A nanobody against a HicB family antitoxin

An isoleucine on one strand of the target, the HicB family antitoxin of Chromatium okenii, meets all three binding loops (CDR1 to CDR3) of the starting nanobody. Nearby lie a helix and loops carrying charged side chains. All structures and binding outcomes here are computed by a model, not measured.

Target: MNTMIYRGYTAHVEYDERDQILFGRVLGIKAIIGFHGETVAELRQDFENAIDFMIEDCHKNGKNPEQPVDGKIMLDVPPEVHGAVLVAVQTAGTSLNQWAAKEPLIYLMFSTLPF

Starting binder: DVQLVESGGGLVQAGGSLRVSCAASGRISRAYIMGWFRQAPGKEREFVAAIIWGDGSTYYADSVKGRFTISRDSAKNTVYLQMNSLKPEDTAVYYCAAGGYFDPDTGTVSDRDAYWGQGTQVTVSS

Backbone model:
Amino acid sequence: MNTMIYRGYTAHVEYDERDQILFGRVLGIKAIIGFHGETVAELRQDFENAIDFMIEDCHKNGKNPEQPVDGKIMLDVPPEVHGAVLVAVQTAGTSLNQWAAKEPLIYLMFSTLPF
Amino acid sequence: DVQLVESGGGLVQAGGSLRVSCAASGRISRAYIMGWFRQAPGKEREFVAAIIWGDGSTYYADSVKGRFTISRDSAKNTVYLQMNSLKPEDTAVYYCAAGGYFDPDTGTVSDRDAYWGQGTQVTVSS
């Protein structure tokens, strides 16, 4: 996974061959935050500065920063998938949350379904 | 090191169309957001539309959805705002902006590397 994490915020990072530079974008919030660097160290520093800036800007404007991902997702699934998941959860003797958290492949498969 | 130059503003009758352009000098990072803001006399500057340079994702203020279209031409380092079905309340100075941070709820563009153009006047007569 090509990600960085700072203060609970996750960013996706990539290498841009055209410009021979690393760049990233913060995930999971409405604000759009980009950053870049020529080395991993510079990239991470720019990422951390961008997050610190967003939080400071929100405070200056009297608003709460968007929270980072909190581990909650909402999925719209076909009824037959919903029924199969409920059966699997009952068979495993656990809760939906525990079942989904233990099965990261199932989570990743849902994220690849058309939305 | 990015300079933004707007063009294409003018006078148009209500119901008409106009396209404004923003040419950027220098390289625009795939992480940058380019956008359009506007300011009418006596009002605060407000967000109009934004486009993420790297993937082309677009965002619009509710007041312009369905009427305005933002687009980009990567080869020309240019962002366009096609404005259709214009209304007198669209009258404003339209500003192009580019930066690494954009909050669509407030229209805030980051001052970290935020660049602003000089603005182009759009006037819609009734």

Numbering is sequential along each chain rather than by an antibody scheme. Every change is made in the binder, on the best design so far.

With proline in place of Tyr101 and serine in place of Thr108, both in CDR3, is binding better or worse?

Prediction: Worse, so the starting design stays. Tyr101 rests against the target's Ala31, Ile33, Phe53 and Met54, while Thr108 only grazes the helix. The variant yields no reliable complex, possibly because proline cannot cover that nonpolar patch.

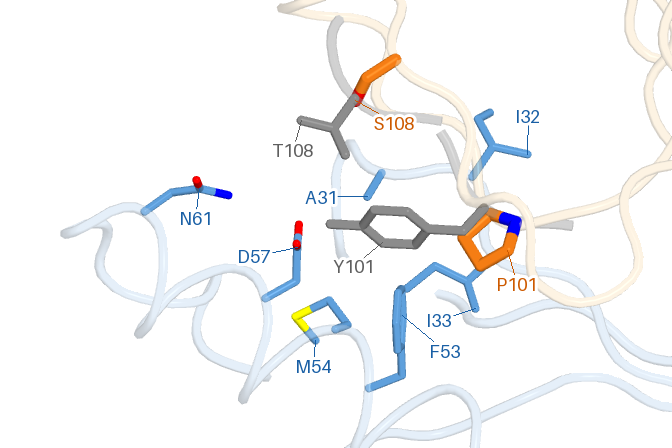
Proline for Tyr101 and serine for Thr108 near target Ile33, Phe53 and Asp57, with old side chains gray, new ones orange and target residues blue. These views use one predicted model apiece and draw its polar contacts as dashes; a bond that most other predictions lack is treated as absent in the text.

Is the effect of serine in place of Gly100 and asparagine in place of Ser110, both in CDR3, positive, negative or null?

Prediction: Positive, and both carry forward. Ser100 keeps the backbone pairing with target Gly34 and adds packing and another hydrogen bond there. Asn110 lies on target Phe53 as serine did. The closer fit at Gly34 may outweigh the loss of binder Arg112's salt bridge to target Asp46.

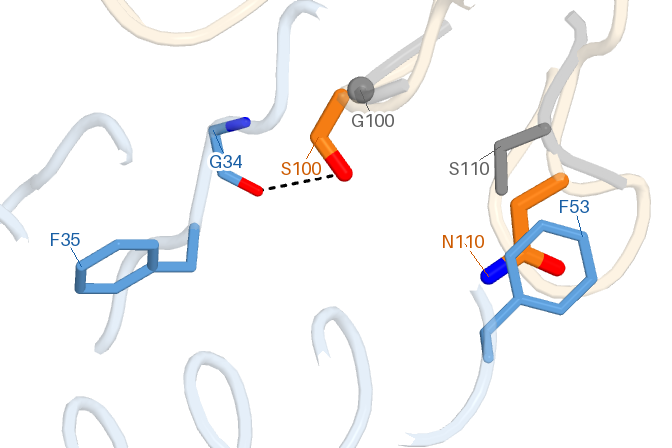
Serine for Gly100 and asparagine for Ser110, with target Gly34, Phe35 and Phe53.

Do valine in place of Arg30 in CDR1 and glycine in place of Asp103 in CDR3 give the target a stronger partner?

Prediction: No, a roughly equivalent one, and neither is kept. Valine still touches target Asp16 and Phe23, and the backbone hydrogen bond shifts from target Arg25 to Asp19. Glycine forfeits the salt bridge to target Lys63, though new packing elsewhere may compensate.

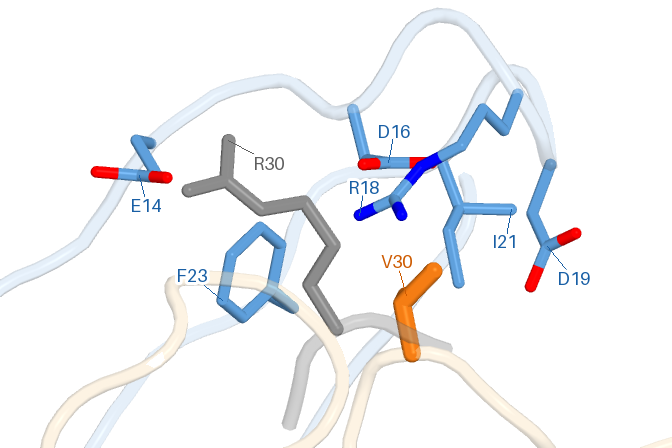
Valine for Arg30, with target Asp16, Asp19 and Phe23.

What happens to binding with threonine in place of Arg27 in CDR1 and valine in place of Tyr59 in CDR2?

Prediction: It decreases, and both are dropped. Arg27 packs against target Asp19 and hydrogen bonds to its backbone, whereas threonine, perhaps too short, makes no lasting contact. Valine preserves the contact with target Ile32. Binder Ser100 also loses its extra hold on target Gly34.

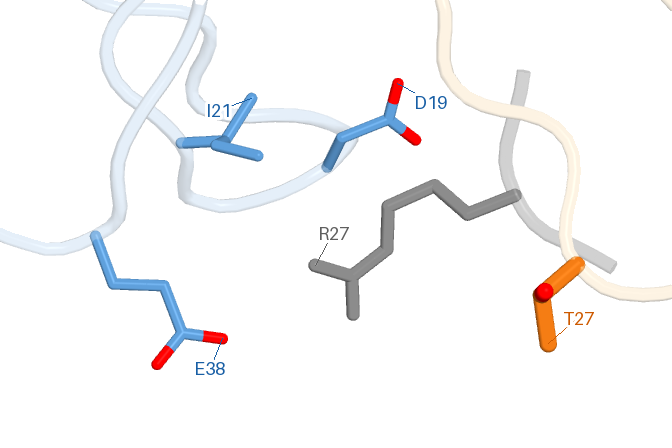
Threonine for Arg27, with target Asp19, Ile21 and Glu38.

What verdict do glutamine in place of Ile33 in CDR1, methionine in place of Tyr59 and asparagine in place of Arg112 in CDR3 earn?

Prediction: Favourable, and all three carry forward. Gln33 still leans on target Ile32, and its amide adds a hydrogen bond to that residue's backbone, a plausible source of the gain. Met59 maintains contact with Ile32, now joined by binder framework residue Phe47. Position 112 has little contact before and no steady contact after.

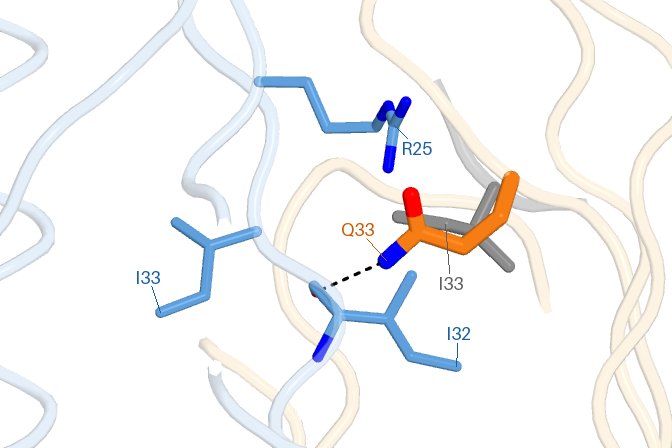
Glutamine for Ile33, with target Arg25, Ile32 and Ile33.

How do glutamine in place of Ser29 in CDR1, tryptophan in place of Phe102 and isoleucine in place of Val109 in CDR3 alter recognition?

Prediction: It worsens greatly, and none is kept. Ser29 and Val109 only skim the target, but Phe102 lies against target Ile32 and pairs with its backbone. Tryptophan may crowd that pairing, although no dependable structure emerges to show it.

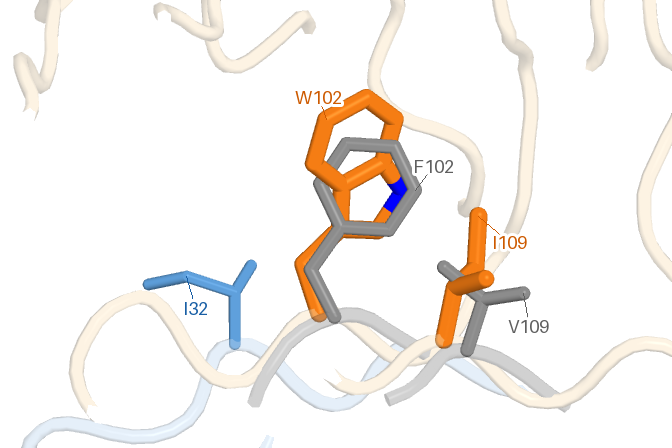
Tryptophan for Phe102 and isoleucine for Val109, with target Ile32.

With aspartate in place of Arg30, asparagine in place of Ala31 and glycine in place of Pro104, is binding better or worse?

Prediction: Much worse, with no trustworthy pose, so all are discarded. Aspartate would bring negative charge to where Arg30 meets target Asp16. Asparagine may crowd target Phe35 and His36, which Ala31 touches. Glycine removes the CDR3 proline ring resting on target Lys30 and Ile32. Any could be responsible.

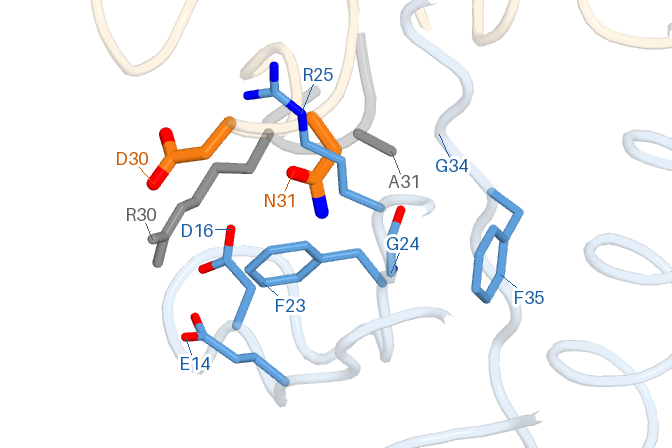
Aspartate for Arg30 and asparagine for Ala31, with target Asp16, Phe23 and Phe35.

Is the effect of threonine in place of Ser29 and phenylalanine in place of Tyr101 positive, negative or null?

Prediction: Strongly negative, and both are dropped. Position 29 trades a glancing contact with target His36 for packing against Ile21. Phenylalanine retains tyrosine's contacts with target Ile33, Phe53 and Met54. Binder Phe47 and Pro104 slip off target Ile32, but the contacts hardly explain so large a fall.

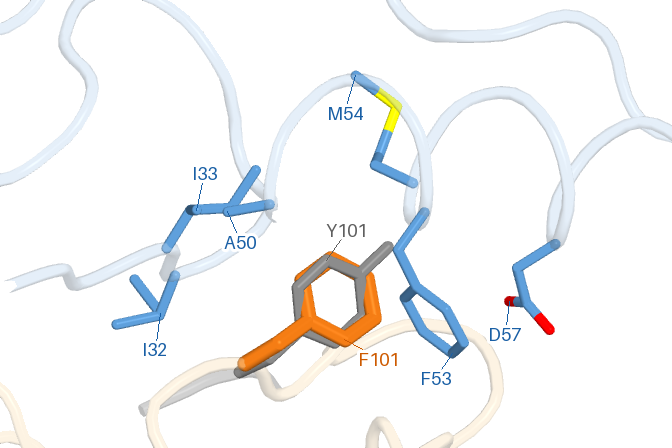
Phenylalanine for Tyr101, with target Ile33, Phe53, Met54 and Asp57.

Do asparagine in place of Gln33 and methionine in place of Tyr101 give the target a stronger partner?

Prediction: No, a far weaker one, and neither stays. The model cannot place this variant reliably. The shorter amide may miss the backbone of target Ile32, and methionine offers no flat ring to the patch around target Phe53.

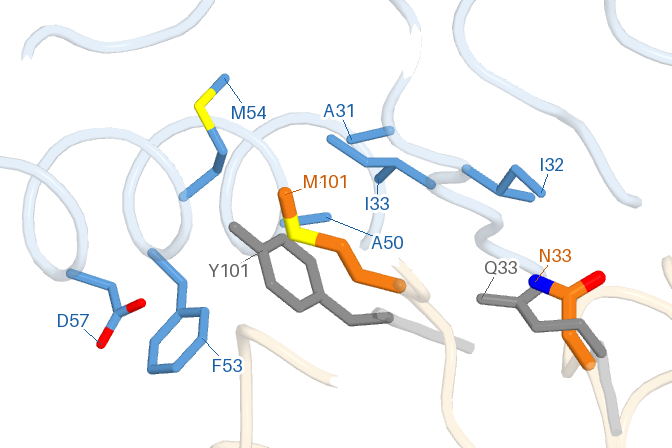
Asparagine for Gln33 and methionine for Tyr101, with target Ile32, Phe53 and Met54.

What happens to binding with phenylalanine in place of Tyr101 and glutamate in place of Asp105 in CDR3?

Prediction: It decreases sharply, and both are set aside. The ring keeps its nonpolar partners, while the salt bridge from position 105 moves from target Lys63 to Lys30. Both phenylalanine variants fare badly, suggesting that tyrosine's hydroxyl matters, though neither tests it alone.

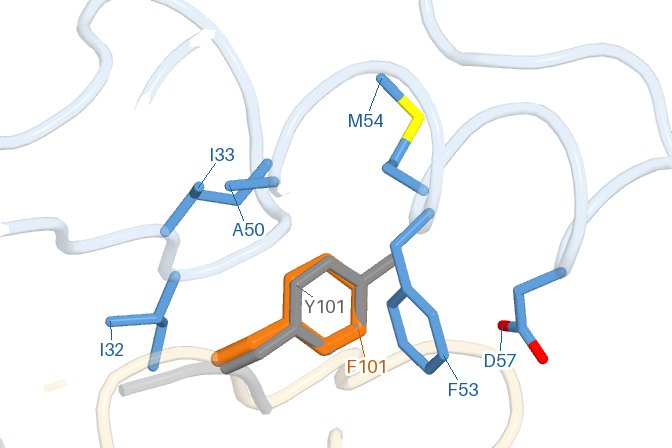
Phenylalanine for Tyr101, with target Ile33, Phe53, Met54 and Asp57.

What verdict do lysine in place of Arg30 and tyrosine in place of Met59 earn?

Prediction: Favourable, and both carry forward. Lys30 keeps the packing against target Asp16 and Phe23 and adds a salt bridge to Asp16. The restored Tyr59 meets target Ile32 as methionine did. Either change may contribute.

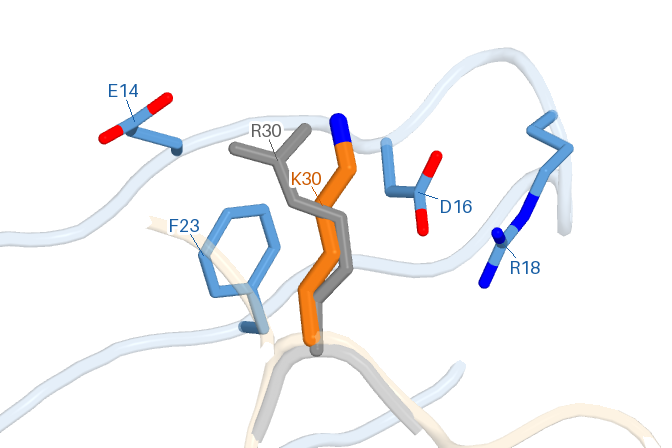
Lysine for Arg30, with target Asp16, Arg18 and Phe23.

How do tyrosine in place of Arg27 and tryptophan in place of Ile52 in CDR2 alter recognition?

Prediction: It worsens, and neither is kept. Tyr27 swaps a salt bridge to target Asp19 for a hydrogen bond. Tryptophan spreads beyond target Arg25 onto Phe23 and Gly24, while binder Ala31 and Gln33 lose their hydrogen bonds to Arg25. Despite new bonds to Arg25 from CDR2, the added bulk may unsettle CDR1.

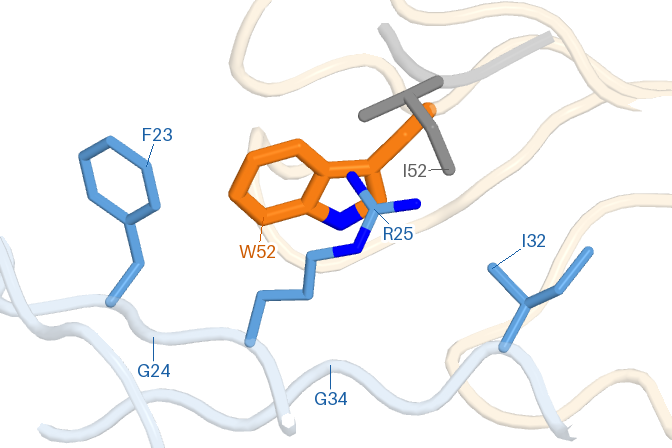
Tryptophan for Ile52, with target Phe23, Gly24 and Arg25.

With arginine in place of Ser100 and leucine in place of Thr106 in CDR3, is binding better or worse?

Prediction: Better, and both carry forward. Arg100 keeps the backbone pairing with target Gly34, lies against His36 and forms a salt bridge with Asp46. Leucine extends threonine's contact with target Lys63 to Asp57 and Asn61. Binder Tyr101 also gains a hydrogen bond to Asp57. The longer reach of both new side chains probably helps.

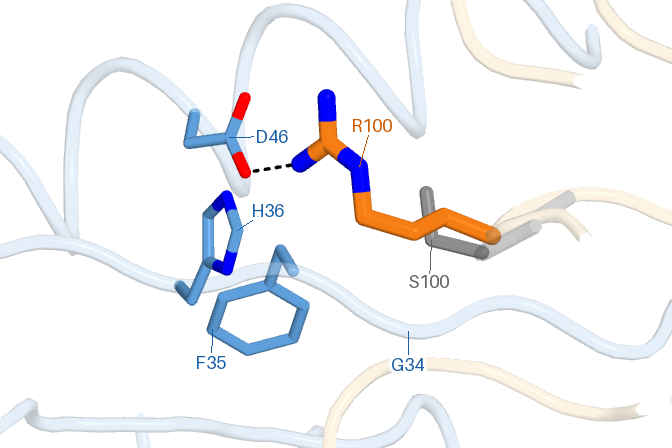
Arginine for Ser100, with target Gly34, His36 and Asp46.

Is the effect of glycine in place of Arg100 and aspartate in place of Asn110 positive, negative or null?

Prediction: Strongly negative, and both are dropped. Glycine retains the backbone pairing but loses the packing and the salt bridge to target Asp46. Asp110 still touches target Phe53, though its charge may be unwelcome beside a helix bearing Asp46 and Asp57.

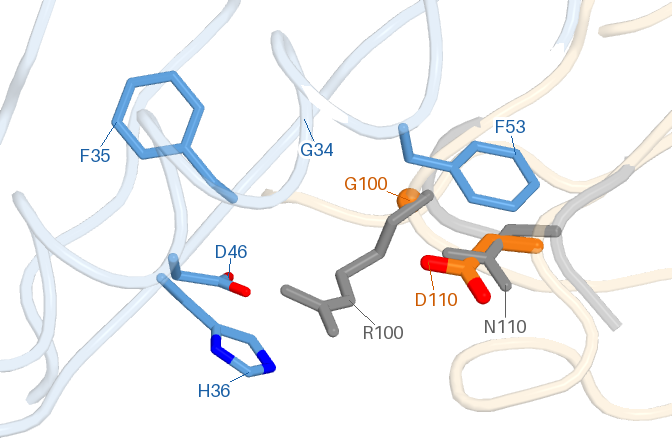
Glycine for Arg100 and aspartate for Asn110, with target Gly34, Asp46 and Phe53.

Do arginine in place of Lys30 and tyrosine in place of Asn112 give the target a stronger partner?

Prediction: No, a far weaker one, and neither is kept. Arginine also bridges to target Asp16 but approaches the like-charged Arg18, and binder Ala31 and Gln33 lose their hydrogen bonds to target Arg25. Position 112 makes no lasting contact either way, so the trouble plausibly starts at position 30.

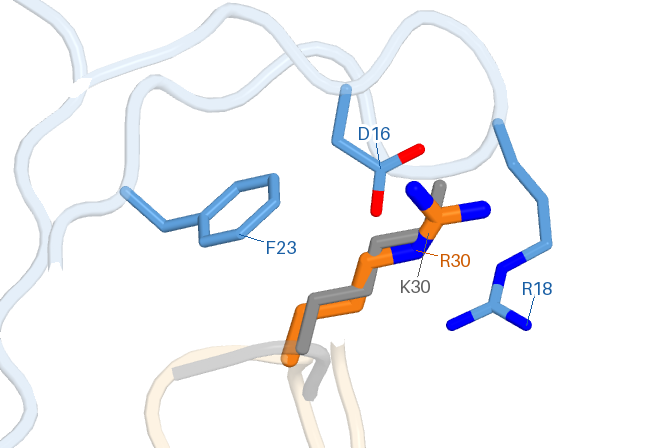
Arginine for Lys30, with target Asp16, Arg18 and Phe23.

The best design overall is predicted to bind far better than the start, with a confidently modelled interface. Its changes are Lys30, Gln33, Arg100, Leu106, Asn110 and Asn112.

Final binder: DVQLVESGGGLVQAGGSLRVSCAASGRISKAYQMGWFRQAPGKEREFVAAIIWGDGSTYYADSVKGRFTISRDSAKNTVYLQMNSLKPEDTAVYYCAAGRYFDPDLGTVNDNDAYWGQGTQVTVSS

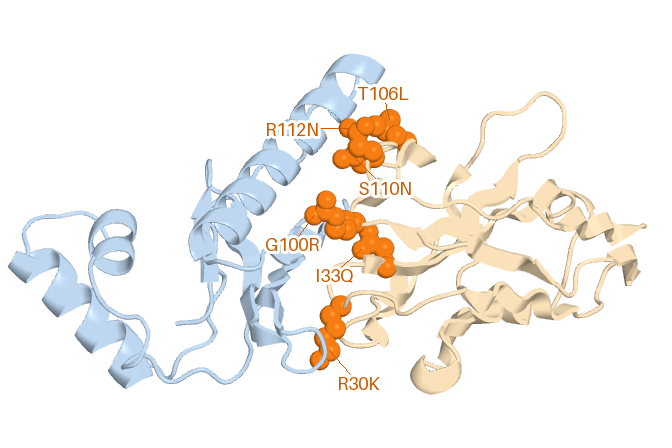
The whole final complex, with the target pale blue, the binder pale orange and side chains that differ from the start as orange spheres.

Since changes come in groups, single-residue preferences remain inferences. The predictions favor backbone pairing of binder positions 100 and 102 with target Gly34 and Ile32, with binder Gln33, Phe47, Tyr59, Phe102 and Pro104 gathered around Ile32. They favor tyrosine at binder 101, its ring on target Ile33, Phe53 and Met54 and its hydroxyl toward Asp57, with leucine at 106 against target Asp57, Asn61 and Lys63.

Long, positive side chains suit the target's aspartates: binder Arg27 at Asp19, Lys30 at Asp16 and Arg100 at Asp46. Binder Asp103 and Asp105 answer target Lys63. The predictions argue against replacing Tyr101, shortening the side chain at 100, putting tryptophan at 52 or 102, or adding negative charge at 30 or 110.